# Fitting a nanobody to the loops of an I78 peptidase inhibitor

How do you grip a surface made largely of loops, where oily leucines and prolines sit beside polar side chains and exposed backbone? A binder has to cover the nonpolar parts without leaving the polar ones short of hydrogen bonds. That is the problem posed by this site on an I78 family peptidase inhibitor from *Rhodospirillum rubrum*.

The target, possibly one domain of the protein: PPTVEAESLPIASPTACGAASLEDRVGGPLLPSGTPDPTDGPFLRLSDLPQPHRILVPGAFATEDFRPDRLNVHLDSLGRVARLTCG

The starting nanobody: QVQLVESGGGLVQAGGSLRLSCTASGRTSHIVNRAWFRQAPGKEREFLATVWLFTGLTYYMDSVKGRFTISRDKGKNTVYLQMDSLKPEDTAVYYCTAERTIYHFYAYWGQGTQVTVSS

Structure prediction before any mutation:
Amino acid sequence: PPTVEAESLPIASPTACGAASLEDRVGGPLLPSGTPDPTDGPFLRLSDLPQPHRILVPGAFATEDFRPDRLNVHLDSLGRVARLTCG
Amino acid sequence: QVQLVESGGGLVQAGGSLRLSCTASGRTSHIVNRAWFRQAPGKEREFLATVWLFTGLTYYMDSVKGRFTISRDKGKNTVYLQMDSLKPEDTAVYYCTAERTIYHFYAYWGQGTQVTVSS
């Protein structure tokens, strides 16, 4: 399928993929599985992510196939969750 | 269908260094990070370090931060663990692993390589 910059992907309602229930994690790091929980601040762990999902970094290109149940985890350059979208 | 092969373990004096390698083969397109764990006798396997493949960012447990460095060679599908300032308590079997984007996060494991640090 064709690809576009991740920032331009079409999006669905945030409830379709579980993004709405994770909104309070935005701003925190995405952490690997098996690490201790941080003592403060928001975080999101790979094991917390609903399926299906994909992880998108700044400037990344991703397929345009539209999947309203797929969680897109957009990271900033520091590995923090910048936003969560469905598509 | 990912196979991981470790190498580089051995016996080393306290204060010394070792570099472990882990080469991946097979279908690696769904792997999001490569990581190292270790297991000392009678203890549970513990996470040490990871490198996120999508950013190159690294995360370390406090017990090894500053002494261990994870790095990778994208062209060879190889991840390294440089271990400096080794201590007897670092004695363990060291495992490389890979986490994928779906439910079974650390689904692929190497056979392990023994590291023994003498005092």
């Amino acid at each position: 399928p064709p690809t576009v910059e991740a920032e331009s992907l079409p999006i669905a309602s945030p409830t379709a993929c579980g993004a709405a229930s994770l909104e309070d994690r935005v701003g925190g790091p995405l952490l690997p599985s098996g690490t201790p929980d941080p003592t403060d601040g928001p975080f999101l762990r790979l094991s917390d992510l609903p399926q299906p999902h994909r992880i998108l970094v700044p400037g990344a290109f991703a397929t345009e196939d539209f999947r309203p149940d797929r969680l897109n985890v957009h990271l900033d350059s520091l590995g923090r969750v910048a936003r969560l979208t469905c598509g | 269908q990912v196979q991981l092969v470790e190498s580089g373990g051995g016996l080393v004096q306290a204060g010394g260094s070792l570099r472990l390698s882990c080469t991946a083969s097979g279908r690696t397109s769904h792997i999001v990070n490569r990581a190292w764990f270790r297991q000392a006798p009678g203890k549970e396997r513990e996470f040490l370090a990871t490198v996120w493949l999508f950013t190159g960012l690294t995360y370390y447990m406090d017990s090894v931060k500053g002494r261990f460095t994870i790095s990778r060679d994208k062209g060879k599908n190889t991840v390294y663990l440089q271990m400096d300032s080794l201590k007897p308590e670092d004695t363990a079997v060291y495992y490389c692993t890979a986490e994928r984007t779906i439910y079974h996060f650390y689904a692929y494991w190497g056979q392990g390589t023994q590291v023994t640090v003498s005092s």

All structures and outcomes here come from a structural model, so they are plausible predictions that no experiment has checked. Numbering runs sequentially along each chain, without an antibody scheme. Each mutant is built on the working design, the best so far, and compared with it.

## 1. What does E99K+I102T+Y106M do?

In the binder's CDR3, E99 and Y106 hydrogen-bond to target S33, while I102 rests against target Q51. Computed binding goes down, and the model cannot place the mutant reliably. Losing the S33 bonds may be responsible, though the mutations cannot be separated.

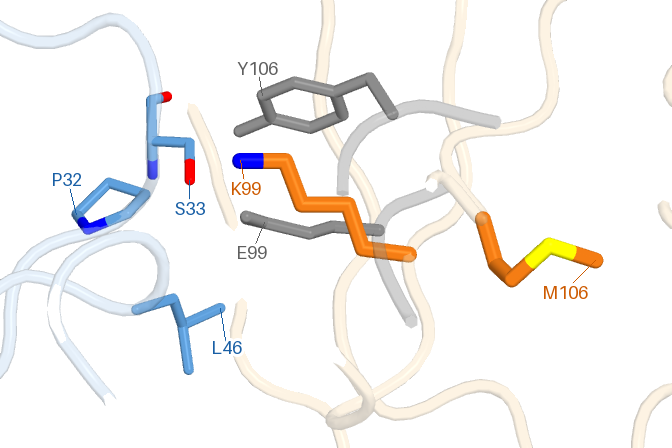
E99K and Y106M near target P32, S33 and L46, with old side chains gray, new ones orange and target residues blue. Here and below, any dashes link polar atoms that lie close in one sampled model; a bond that most other predictions lack is treated as absent in the text.

## 2. How does F54I fare?

Binder F54, in CDR2, lies against target I55 and V57. The swap is expected to hurt, and no dependable pose emerges. Isoleucine is also nonpolar, so its branched shape may be the problem in this arrangement.

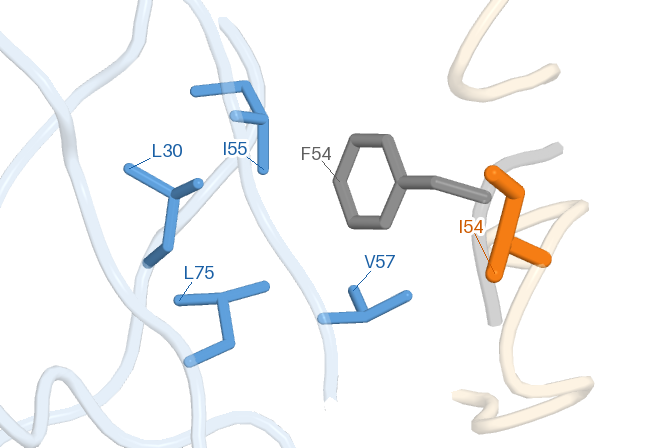
F54I with target L30, I55, V57 and L75.

## 3. What about V32I+F54L+Y106H?

Binder V32, in CDR1, grazes target L46, F54 covers target I55 and V57, and Y106 bonds to target S33. Computed binding drops. The pose is uncertain, so there are no new contacts to explain why.

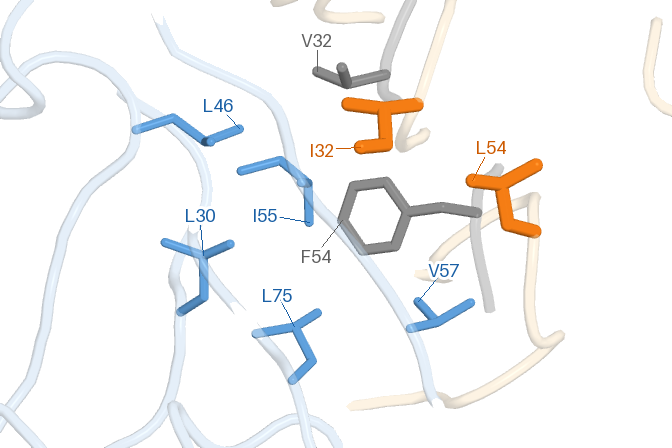
F54L and V32I with target L30, L46, I55, V57 and L75.

## 4. What follows from W52Q+T101Y+Y103D?

Binder W52, in CDR2, spans target L30, L31, P32 and L46. T101 makes backbone hydrogen bonds with target Q51 and H53, and Y103 leans on that glutamine. The combination is expected to hurt and leaves the docking unresolved. Replacing two aromatics with polar groups probably sacrifices nonpolar contact.

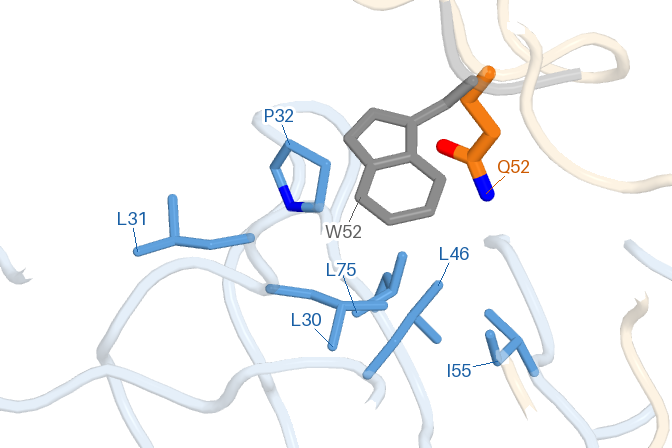
W52Q with target L30, L31, P32, L46, I55 and L75.

## 5. Does I102L matter?

Binder I102 touches only target Q51. Computed binding stays about level, and the working design is unchanged. The leucine has no lasting partner, suggesting a peripheral position. Elsewhere, binder F37 reaches target G34, while Y59 leaves target L31 and Y106 releases target S33.

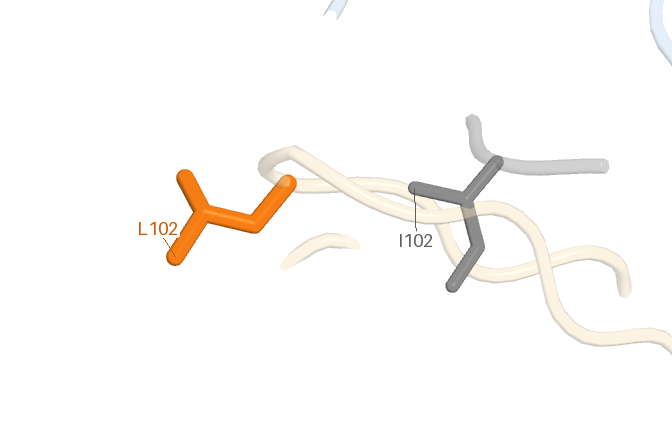
I102L, with no target residue near enough to draw.

## 6. What happens with W52K?

This time only the binder's tryptophan changes, where it covers target L30, L31, P32 and L46. Computed binding goes down, with no trustworthy placement. A charged amine probably finds little compensation for shedding water among leucines and proline.

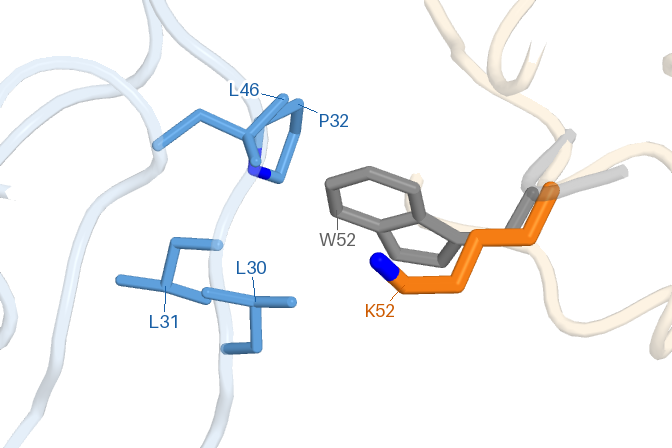
W52K with target L30, L31, P32 and L46.

## 7. And W52L+I102L+Y103L?

Leucines replace binder W52, on the target's nonpolar patch, and I102 and Y103, both beside target Q51. This is expected to hurt, and the model settles on no clear pose. Since I102L alone is neutral, the loss of one or both aromatic rings is the likelier cause.

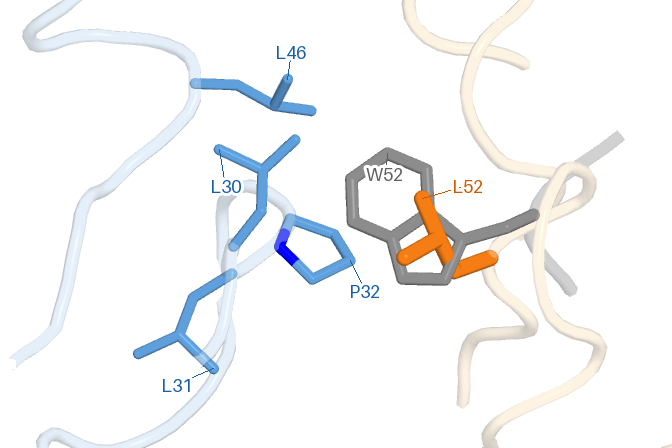
W52L with target L30, L31, P32 and L46.

## 8. What is the effect of W52E?

An acid now replaces the binder ring that covers target L30, L31, P32 and L46. Computed binding falls and the pose becomes doubtful. Together with W52K, this suggests that the patch dislikes charge of either sign.

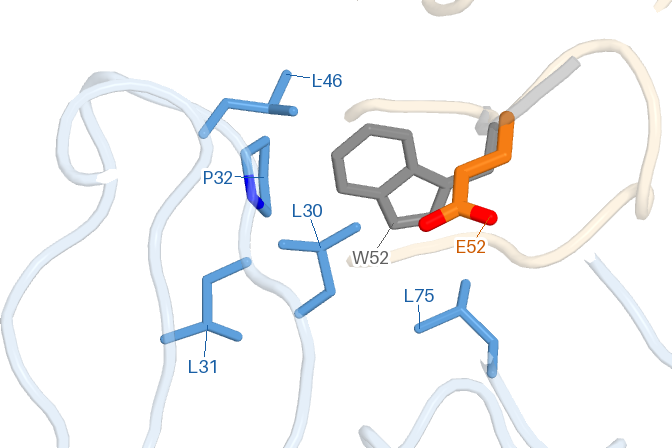
W52E with target L30, L31, P32, L46 and L75.

## 9. What does E99R do alone?

Binder E99 hydrogen-bonds to both the side chain and backbone of target S33, and touches target L46. Reversing its charge is expected to hurt, and no reliable complex results. Glutamate can accept hydrogen bonds from a hydroxyl and a backbone NH, a job that the side chains of arginine and lysine probably cannot take over.

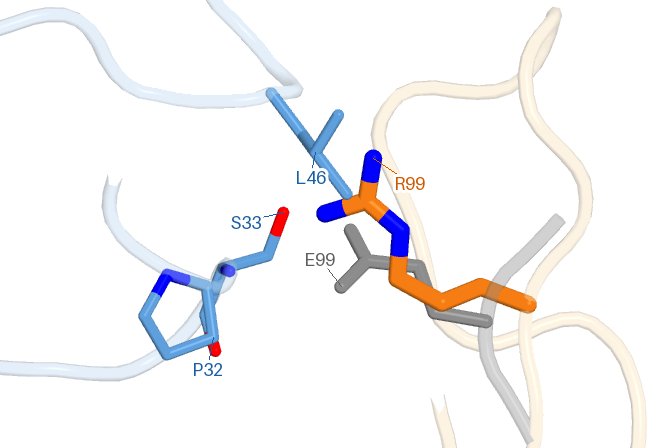
E99R with target P32, S33 and L46.

## 10. Where does V32L+F105Y+Y106T lead?

Binder V32 skims target L46, F105 sits on the helical target residues L46 and S47, and Y106 bonds to the target's S33 backbone. Down goes computed binding, again without a credible pose. Threonine may be too short to replace Y106, but no mutation is isolated.

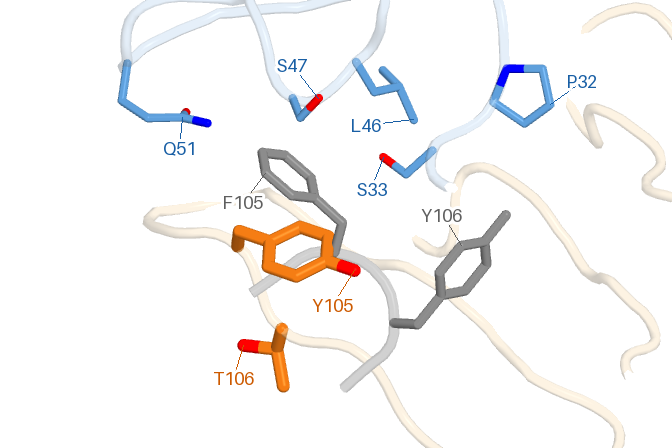
F105Y and Y106T with target P32, S33, L46, S47 and Q51.

## 11. How does T55L play out?

Binder T55, in CDR2, touches target V57. The mutation is expected to help, and this becomes the working design. Leucine keeps that contact and extends to target S77. A longer, nonpolar side chain probably covers this edge of the site more fully.

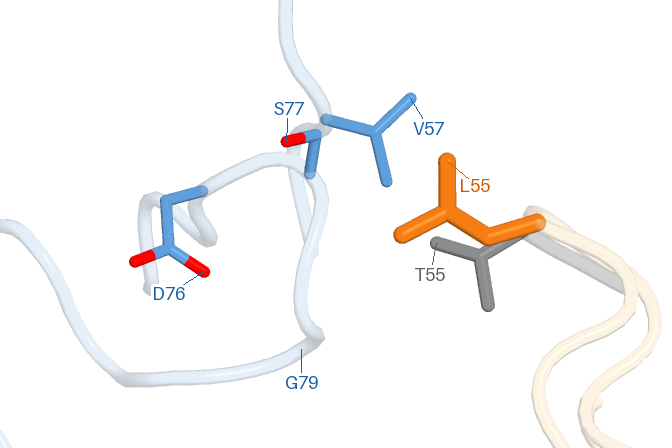
T55L with target V57, D76, S77 and G79.

## 12. What comes of T50I+T101S+I102Y?

Binder T50 meets target P32. T101 makes backbone bonds with target Q51 and H53, both of which I102 now only brushes. Computed binding goes down.

I50 keeps the proline contact, S101 still bonds to both partners and reaches target L46, and Y102 finds no stable partner. The pose moves, drawing binder A35 and F37 onto target P32 but pulling W52 off target L31 and P32, and F54 off target I55. Those losses may outweigh the gains.

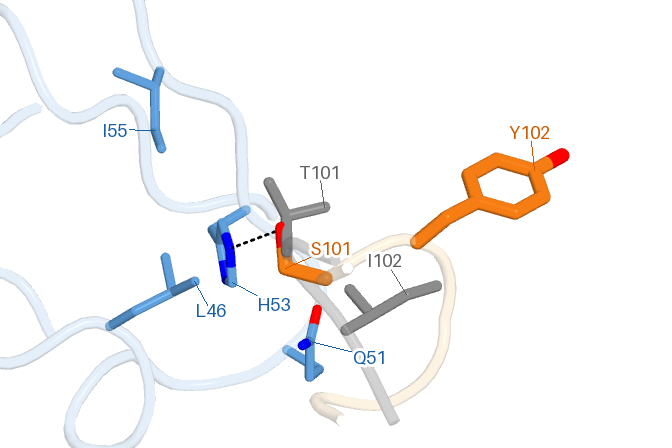
T101S and I102Y with target L46, Q51, H53 and I55.

## 13. What about Y59F+E99R+I102V?

Binder Y59 lies along target L31, P32 and T35, E99 holds target S33, and I102 is at the fringe. The set is expected to hurt badly, and the docking is uncertain. E99R is unfavorable alone and is the natural suspect, so little can be concluded about the other two.

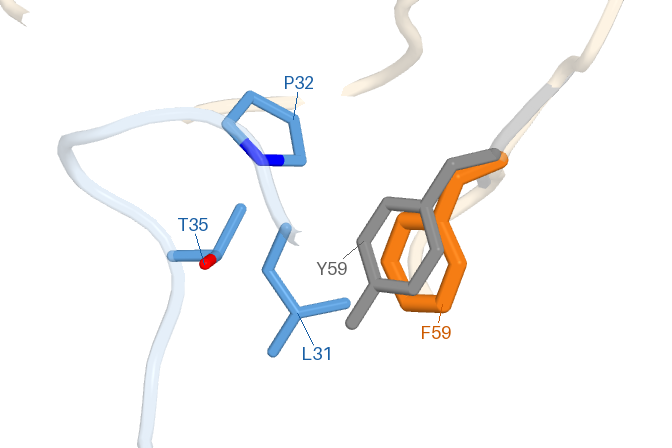
Y59F with target L31, P32 and T35.

## 14. What does N33L+F54A+F105A do?

Binder N33, in CDR1, lightly contacts target P32 and L46. F54 now covers target I55, V57 and L75, and F105 sits on target L46 and S47. Computed binding goes up sharply, and all three mutations enter the working design.

L33 nestles against target P32 and L46, A105 keeps the helix contacts, and A54 just grazes target V57. As the binder shifts, A35 and F37 gain target P32 and F47 gains target L31. Meanwhile, W52 leaves both of those residues and L57 leaves target L78. Leucine plausibly suits the patch better than asparagine, and removing two rings may allow a new fit, but the credit belongs to the set.

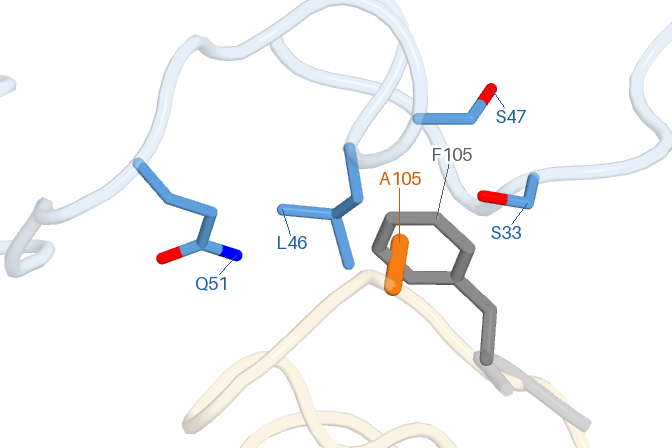
F105A with target S33, L46, S47 and Q51.

## 15. How does A107K fare?

Binder A107, in CDR3, has no persistent contact with the target. Lysine here is expected to hurt a great deal. It does hydrogen-bond to the target's S33 backbone, but binder A35 and T50 lose target P32, and F37 loses target G34. The long side chain may prop the loop away, costing more than its bond returns.

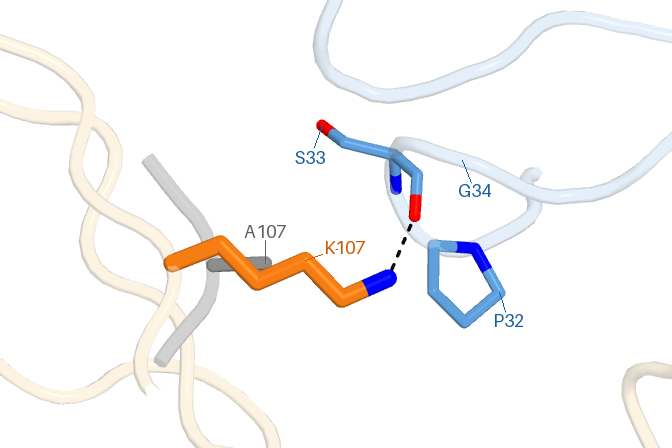
A107K with target P32, S33 and G34.

## 16. What happens with W52L+A54L+H104D?

Binder W52 now touches target L30, L46, I55, V57 and L75. A54 skims target V57, and H104 skims target Q51. Computed binding falls steeply.

In a shifted pose, L52 retains only target L75, L54 meets target I55 and V57, and D104 stays marginal. Binder F37 loses target P32 and F47 loses target L31, although new contacts appear elsewhere. The contacts alone do not single out a cause.

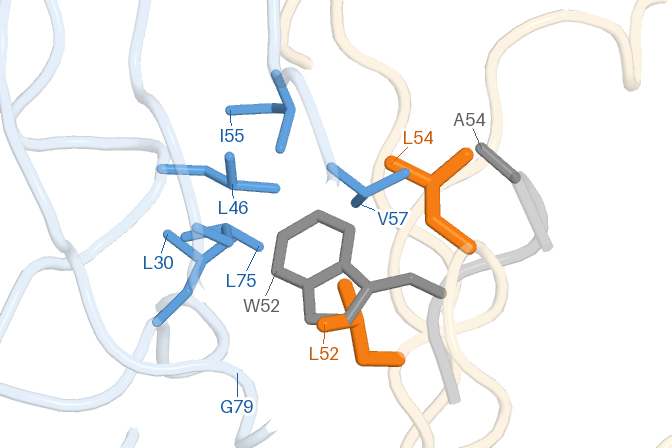
W52L and A54L with target L30, L46, I55, V57, L75 and G79.

## 17. What happens with W52L+L57V+A105Y?

Binder W52 has the same broad footprint. L57, in CDR2, touches target V57, L75, S77 and G79, and A105 meets target L46 and S47. These mutations are expected to help and are carried forward.

The pose shifts, with L52 on target L75, binder V57 on target L78, and Y105 on the helix. Binder L33 spreads onto target L30 and L31, and V32 settles on target L46, so CDR1 seems to inherit part of the tryptophan's job. The F37 and F47 contacts lost in mutant 16 are lost here too, so they cannot explain the difference. W52L, shared by both, evidently depends on its companions.

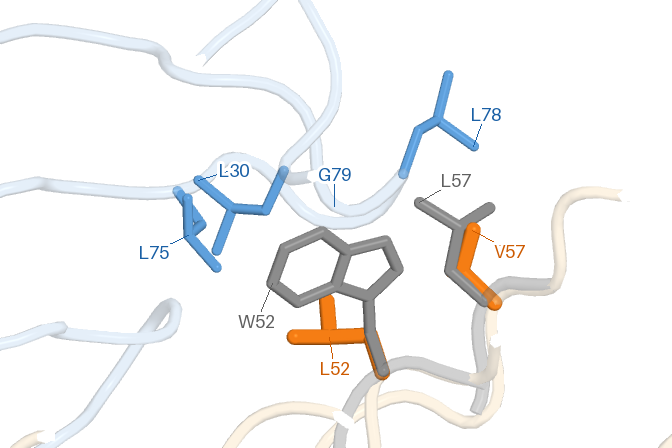
L57V and W52L with target L30, L75, L78 and G79.

## What this target wants

Mutant 17 is the best overall, with a confidently modelled interface and computed binding far above the start. It carries N33L+W52L+F54A+T55L+L57V+F105Y.

Its sequence: QVQLVESGGGLVQAGGSLRLSCTASGRTSHIVLRAWFRQAPGKEREFLATVLLALGVTYYMDSVKGRFTISRDKGKNTVYLQMDSLKPEDTAVYYCTAERTIYHYYAYWGQGTQVTVSS

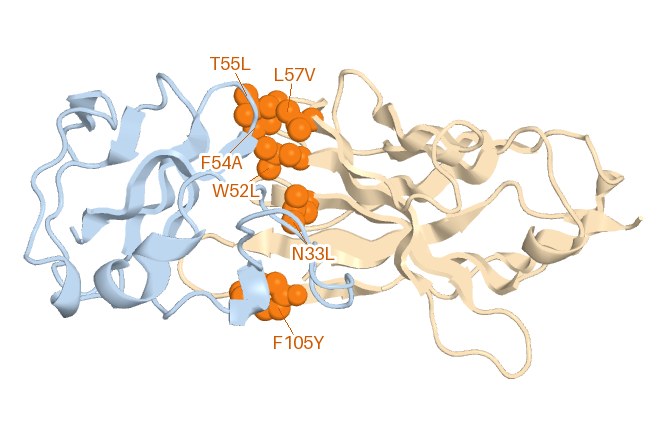
The final complex, with the target pale blue, the binder pale orange and side chains that differ from the start as orange spheres.

The predictions favor nonpolar cover for target L30, L31, P32 and L46, centered on binder L33. Binder V32, A35, T50 and Y59 surround it, and framework F37, F47 and M61 line the target loop through P36. In CDR2, they favor aliphatic side chains at binder positions 52, 55 and 57, facing target L75, V57 and L78 respectively, alongside a small residue at 54. Only T55L shows a computed gain on its own.

On the polar side, they favor keeping a hydrogen-bond acceptor, binder E99, at target S33. In the final model, binder Y103 pairs backbone to backbone with target H53, H104 bonds to target Q51, and Y105 covers target L46 and S47.

They argue against charge at binder position 52, a positive residue at 99, lysine at 107, and probably leucine or isoleucine at 54.